Student: The target is a Bacteroidota bacterium protein containing a glycosyl-hydrolase 97 C-terminal oligomerisation domain, and the binder is a 70-residue minibinder.

Target sequence, possibly a single domain: MDYTPGGYSNNTYDHLTTYGFELALTVILETGIMHHADTPGQTLGLPPYAVDFLKNVPVVWEETKFLAGYPGKDVVIARKNGKRWYIAGVNGENMEKELSIDLARLGTVPANIVLIIDGDGPRDLQSTEISPVDGKLNIRLQPYGGFTGSWE

Starting binder: MSYKEKLKESAIEAYKKARKEGYDEEEAKLMAYANFIANFLLEYRKRSGIKIDELEEFAEEILKEVEKEQ

This is the structural model for those sequences.
């Protein structure tokens, strides 16, 4: 009788980074095209707002600001192309965490940010629009989770 | 070349590139870390036998190697 996947198997989704983490890497690294080319079947399950993000995320950046992070644990970067800013963050630890990201380094704090964040499970996403509070963006990150945001 | 050596070399290259572009030491280490995580994720999805638990330990190894590039 074959092994049942109810236990943990090698490289199963039980320990994978979230879709929010993977989207965030397209901003943190210039990997958007490689992400599409390397895992095309995985993009088929993405909601329309995530597909639109992947189609439009720049591969060339004019400005980068490091907003938060500690090497080995997490990183939050904002990058600019043309009139549009993108922010992205990833959690490289196997624990849920909350970040309060100070946007003051950008010079002008956006009035509204369109976010793509993790949903209930590692393969779930949600999209929302929020306003920073006191110049800060407050984000809850799942274990190995991530987020993106953008504004003009 | 093994996947671990490939990941290490890629992260070191990302560090060096960031330093050449004028980023400070901590920023360059963040770029190397981000590069490592992205490439680790790709290898993890392609291969059986890589454990996600190795991510943190291997990240520490990469960052130590990056510090030698100062």
């Amino acid at each position: 009788m074959d092994y049942t996947p109810g236990g943990y198997s090698n490289n199963t989704y039980d320990h994978l980074t979230t879709y929010g983490f993977e989207l965030a890497l397209t901003v943190i690294l210039e990997t958007g095209i490689m992400h599409h080319a390397d895992t095309p079947g995985q993009t088929l399950g993405l909601p329309p707002y995530a597909v639109d993000f992947l189609k439009n995320v720049p591969v060339v950046w004019e400005e980068t600001k490091f907003l938060a992070g500690y090497p080995g644990k997490d990183v939050v970067i904002a990058r600019k192309n043309g009139k549009r800013w993108y922010i992205a963050g990833v959690n490289g630890e196997n624990m849920e965490k909350e970040l309060s990201i100070d946007l003051a380094r950008l010079g002008t704090v956006p009035a509204n940010i369109v976010l793509i964040i993790d949903g209930d499970g590692p393969r779930d996403l949600q999209s929302t629009e929020i306003s920073p509070v006191d110049g800060k963006l407050n984000i809850r990150l799942q274990p190995y989770g991530g987020f993106t945001g953008s504004w003009e | 070349m093994s996947y671990k050596e490939k990941l290490k070399e890629s992260a070191i290259e990302a560090y060096k590139k960031a330093r050449k572009e004028g980023y400070d030491e901590e920023e360059a280490k963040l770029m190397a870390y981000a590069n490592f995580i992205a490439n680790f994720l790709l290898e993890y999805r392609k291969r059986s036998g890589i454990k996600i638990d190795e991510l943190e330990e291997f990240a520490e190894e990469i960052l130590k190697e990056v510090e030698k590039e100062q």

What is the site like?

Tutor: It combines a helix bearing F21, E22 and L25, strands bearing F66 and V75, and loops including P71 to K73. The binder meets it mainly through helix 2. All structures and binding effects here are computed, not measured. Each round mutates the reference, meaning the best binder so far.

Student: Round 1 makes K29V and Y44L in helix 2. K29 rests against target P71, and Y44's backbone hydrogen-bonds to target N11. Is the pair an upgrade?

Tutor: No, a large predicted downgrade, with no reliable bound arrangement. Valine's weak helix preference or the lost aromatic ring could be responsible.

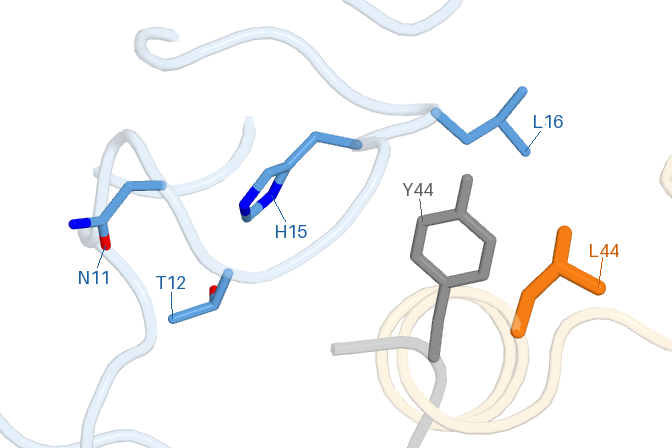
Y44L near target N11 and H15, with the old side chain gray, the new one orange and target residues blue. Here and below, any dashes link polar atoms that lie close in one sampled model; the text counts only contacts that most of the models share.

Student: Round 2 makes M31L in helix 2, where methionine touches target F66. I need a binder at least as good as the reference. Does this clear that bar?

Tutor: No, it is predicted to fall short, and its placement is uncertain. Branched leucine may fit less easily than flexible methionine.

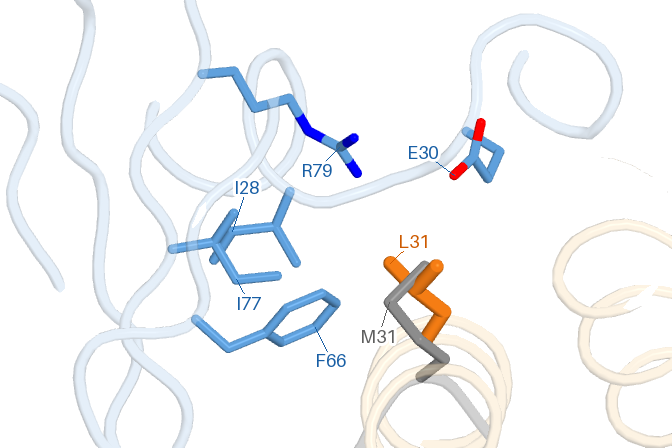
M31L near target E30, F66 and I77.

Student: Round 3 pairs E26Q in helix 2 with I52Y in helix 3. The old residues only graze target P71 and Y144, respectively. Is this variant worse at binding?

Tutor: Yes, it is modelled as worse, without a dependable position. Such light contacts don't explain the loss.

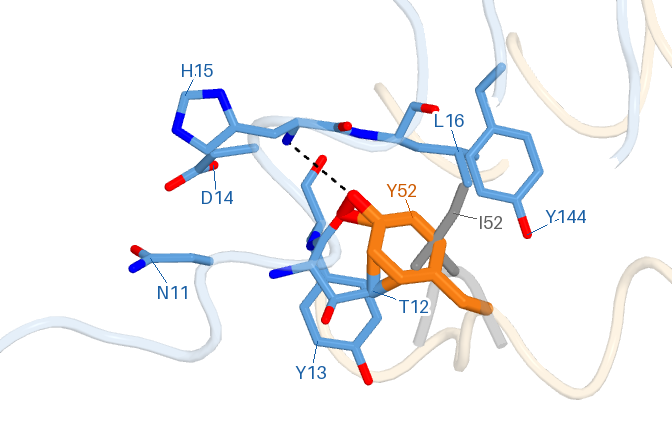
I52Y near target L16 and Y144.

Student: In round 4, could A38L give a tighter hold? This helix 2 alanine sits against target L25 and L29.

Tutor: No, a much looser hold is expected. No clear binding mode emerges, perhaps because leucine overfills a snug space.

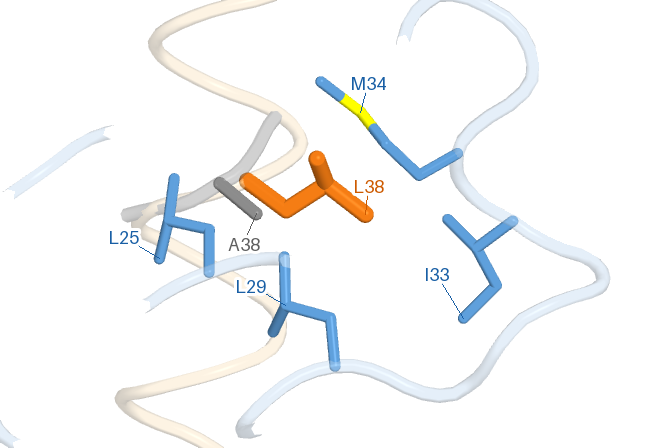
A38L near target L25 and L29.

Student: Round 5 combines R45H in helix 2 and D53E in helix 3. R45 forms a salt bridge with target E22, while D53 has no lasting contact. Is that an upgrade?

Tutor: Yes, a predicted upgrade, and both mutations enter the reference. H45 meets target L16, while binder E53 stays free. The binder shifts, bringing its Y23 against target T64 and its K17 and E21 near target E30. The new packing may outweigh the lost bridge, though neither mutation is tested alone.

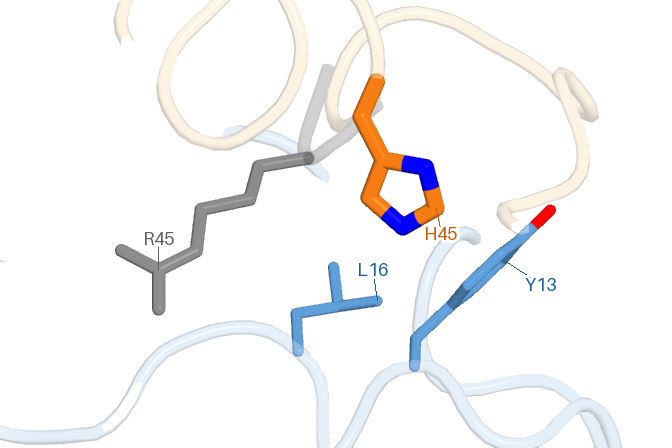
R45H near target Y13 and L16, with the old binder laid onto the new pose.

Student: Round 6 tries A38Y, where alanine still touches target L25. Does it at least match the reference?

Tutor: No, it falls far short in the prediction, with no convincing fit. Both leucine and tyrosine fail here, suggesting room for only a small residue.

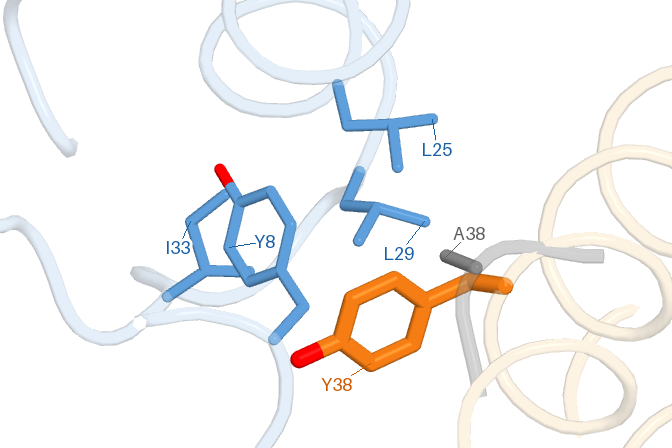
A38Y near target L25 and L29.

Student: Round 7 joins Y33W with Y44L. Y33, in helix 2, lies along target G72 to V75 and hydrogen-bonds to G72's backbone. Y44 now lacks a steady partner. Is binding worse?

Tutor: Yes, it is computed to be far worse, leaving no trustworthy contacts. Y44L has now been in two losing pairs, but the blame could lie with either mutation.

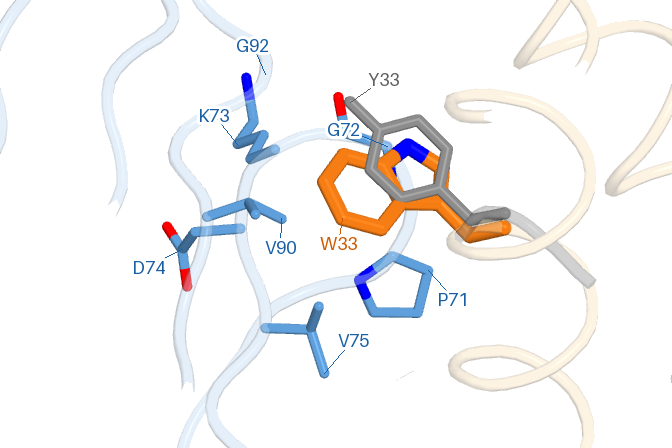
Y33W near target G72 to V75.

Student: Round 8 makes E27V and I52F. E27, in helix 2, leans on target F66, and I52 now touches target L16. Could they tighten the hold?

Tutor: No, the predicted hold is far looser and the docking unresolved. Valine may weaken the helix, or position 52 may lack room for a ring, as round 3 also hints.

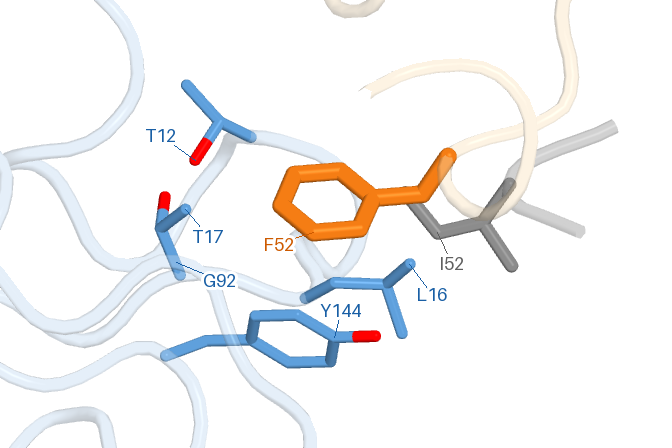
I52F near target L16 and Y144.

Student: Round 9 brings L42Y in helix 2 and L63Q in helix 3. The leucines contact target E22 and P71, respectively. Is this an upgrade?

Tutor: No, a steep computed downgrade, with no settled orientation. Extra bulk at 42 or polarity at 63 could disturb the packing.

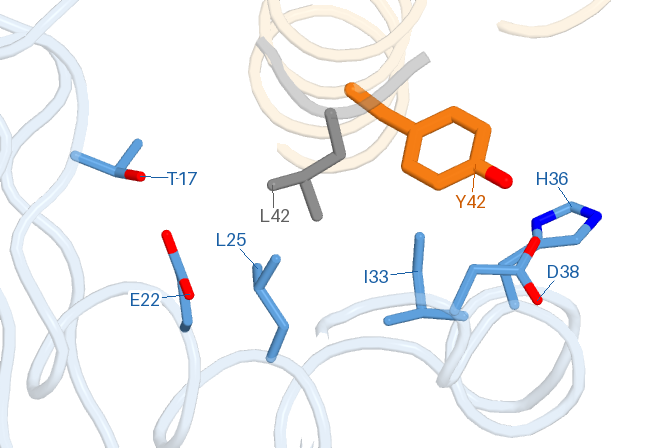
L42Y near target E22 and L25, with the variant laid onto the earlier design's pose.

Student: Round 10 tries Y33H alone, replacing the tyrosine along target G72 to V75. Does it meet the reference's standard?

Tutor: No, it is predicted to miss badly and cannot be placed reliably. The smaller ring probably covers less of that stretch and may not reach the backbone.

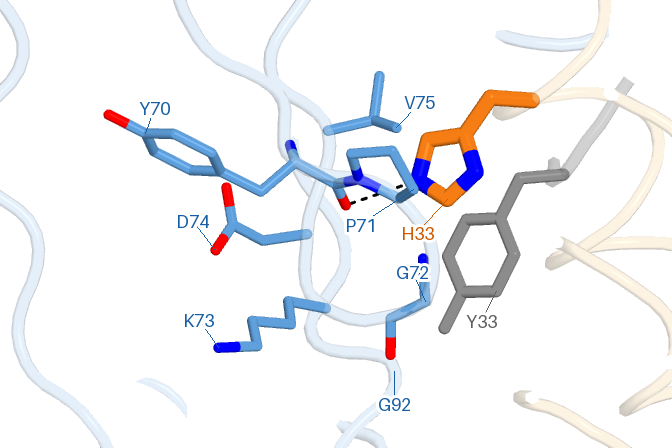
Y33H near target P71 to V75.

Student: Round 11 makes E27L, changing the glutamate against target F66. Is this one worse at binding?

Tutor: Yes, far worse as modelled, with its contacts uncertain. Leucine suits helices, so the problem shared with valine may be the loss of glutamate's charge or shape.

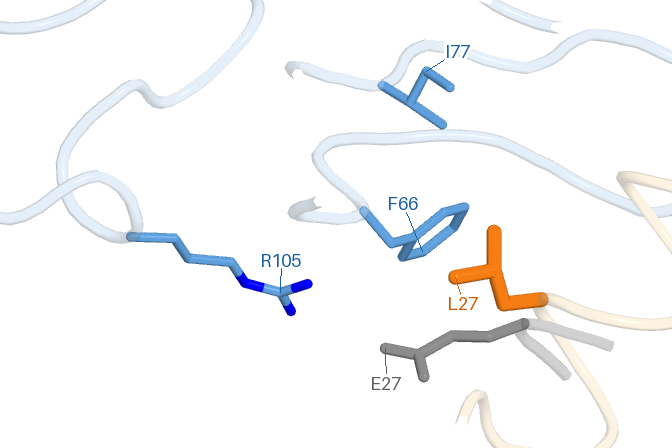
E27L near target F66, I77 and R105.

Student: Round 12 makes Y33R, where tyrosine's partners include target K73 and D74. Could the hold get tighter?

Tutor: No, it is expected to loosen greatly, and no firm arrangement appears. Any attraction to target D74 seemingly cannot replace a broad aromatic face.

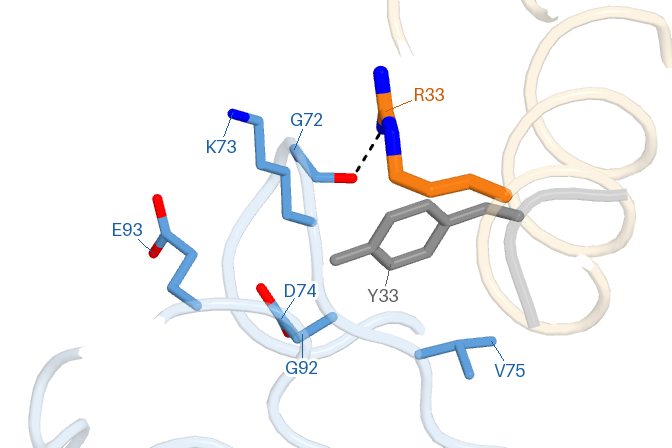
Y33R near target K73, D74 and E93.

Student: Round 13 pairs Y33W, at that same stretch, with L41N. L41, in helix 2, touches target L16, T17 and F21. Is it an upgrade?

Tutor: No, more of a predicted sidegrade, so the reference stays. W33 loses the backbone hydrogen bond but adds target V90 and G92. N41 loses target F21 but hydrogen-bonds to target T17. The binder shifts, and its F40 and Y44 reach target L16. Gains may balance losses. Tryptophan is tolerable here, so round 7 may reflect Y44L or the absence of L41N.

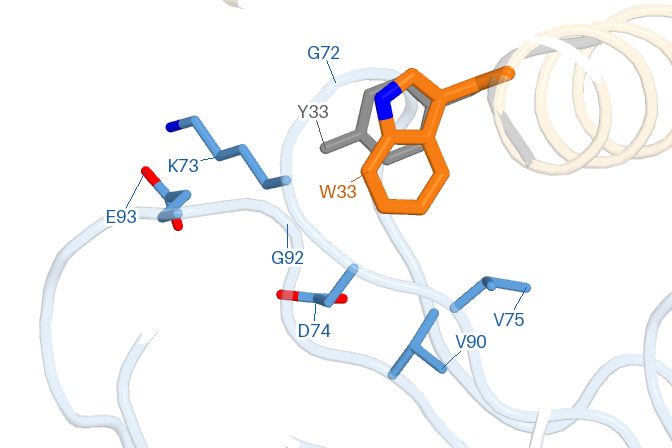
Y33W near target V75, V90 and G92.

Student: Round 14 makes L42I and L63E, replacing the leucines against target E22 and P71. Does the variant clear the reference's bar?

Tutor: No, it is computed to fall far below, with no well-defined complex. As in round 9, altered shape at 42 or a polar group at 63 could be the cause.

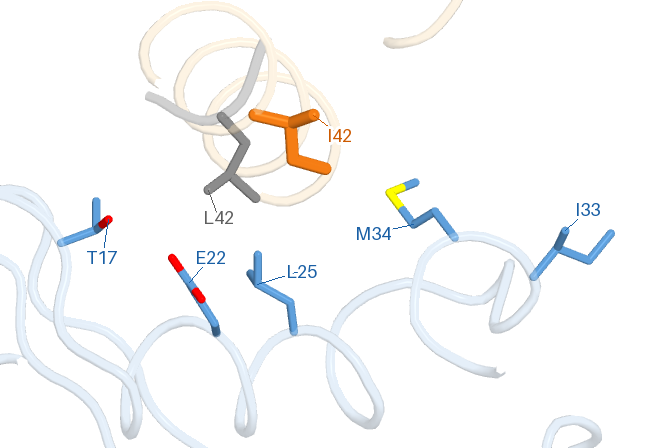
L42I near target E22, L25 and M34.

Student: Round 15 combines E21K in helix 1 with L30V in helix 2. E21 sits near the like-charged target E30, and L30 touches target F66, G69 to P71, and V75. Is binding worse?

Tutor: No, it is predicted to be far better, and this becomes the reference. K21 takes over from binder K17 in a salt bridge with target E30, which also gains a hydrogen bond from binder Y23 and contact with binder M31. V30 keeps target F66, P71 and V75. Turning repulsion into attraction is a plausible reason, but valine's share cannot be separated.

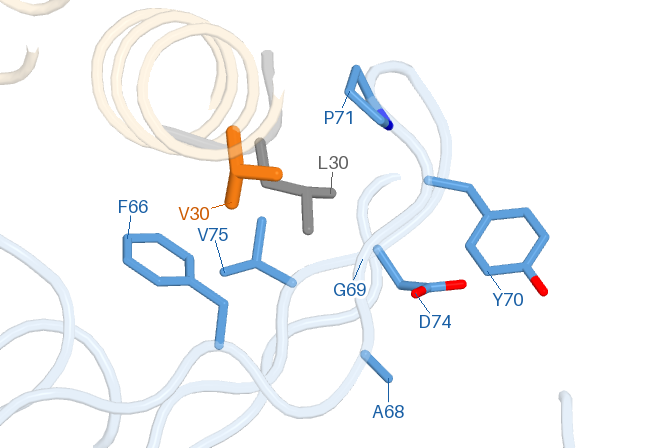
L30V near target F66, P71 and V75.

Student: Round 16 makes Y23F and N39H. Y23, in a loop, hydrogen-bonds to target E30 and touches target T64 and F66. N39, in helix 2, has no stable contact. Could these strengthen the hold?

Tutor: No, the modelled hold is much weaker. The binder shifts, F23 keeps the packing without the hydrogen bond, and H39 finds no regular partner. The missing hydroxyl is the likelier cause, though N39H may contribute.

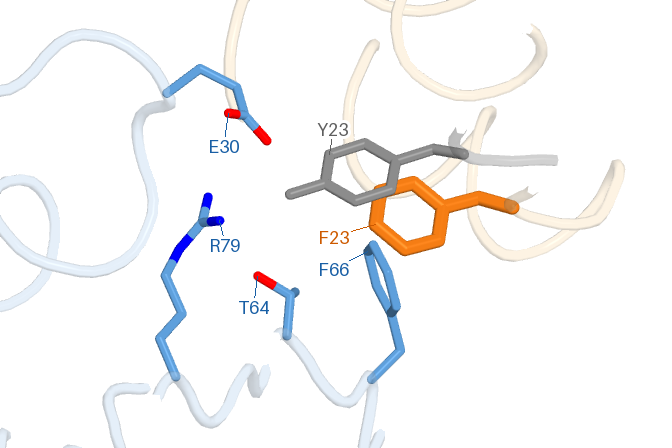
Y23F near target E30, T64 and F66.

Student: Round 17 makes E56P in helix 3. In the current reference, E56 lies near target E93. Is that an upgrade?

Tutor: Yes, a predicted upgrade, and it is kept. P56 makes no consistent target contact, so the gain may come from relieving charge repulsion, although proline could also reshape the helix.

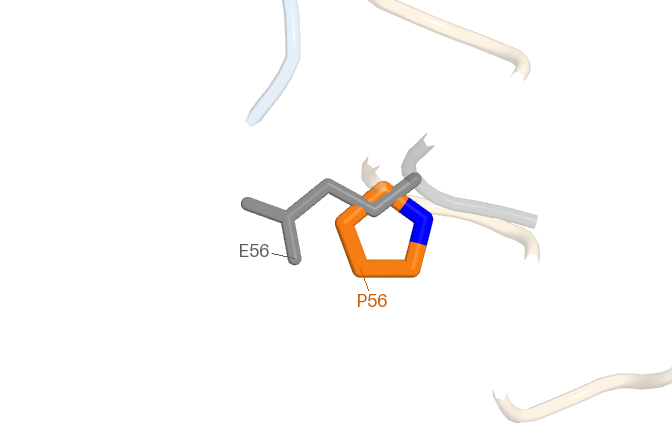
E56P, with no target residue close enough to be drawn.

Student: Which design is best overall?

Tutor: The one carrying E21K, L30V, R45H, D53E and E56P. It is predicted to bind far better than the start, with a confidently modelled interface.

Final binder: MSYKEKLKESAIEAYKKARKKGYDEEEAKVMAYANFIANFLLEYHKRSGIKIEELPEFAEEILKEVEKEQ

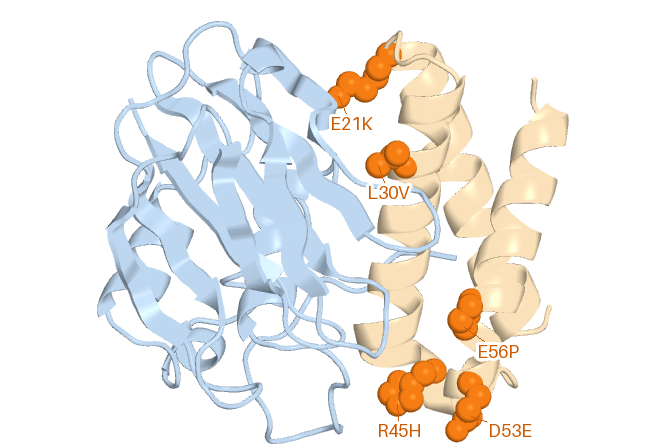
The final complex, with the target pale blue, the binder pale orange and side chains that differ from the start as orange spheres.

Student: What does this target want from a binder?

Tutor: Around target E30, the predictions favor a positive charge and a hydrogen-bond donor, supplied by binder K21 and Y23. Against target F66, they favor glutamate at binder position 27, a nonpolar residue at 30 and methionine at 31. Position 33 suits a large aromatic, and its tyrosine ends up hydrogen-bonded to target K73's backbone. Position 38 does best small, beside target L25. Binder L41, H45 and I52 gather around target L16, while binder I37, L42 and L63 cover target F21, E22 and P71, respectively.

The predictions disfavor bulk at 38, histidine or arginine at 33, and leucine at 27 or 31. Acidic residues facing target E30 or E93 also look unhelpful. Paired mutations warn, less certainly, against leucine at 44, rings at 52, polar residues at 63 and losing the hydroxyl at 23.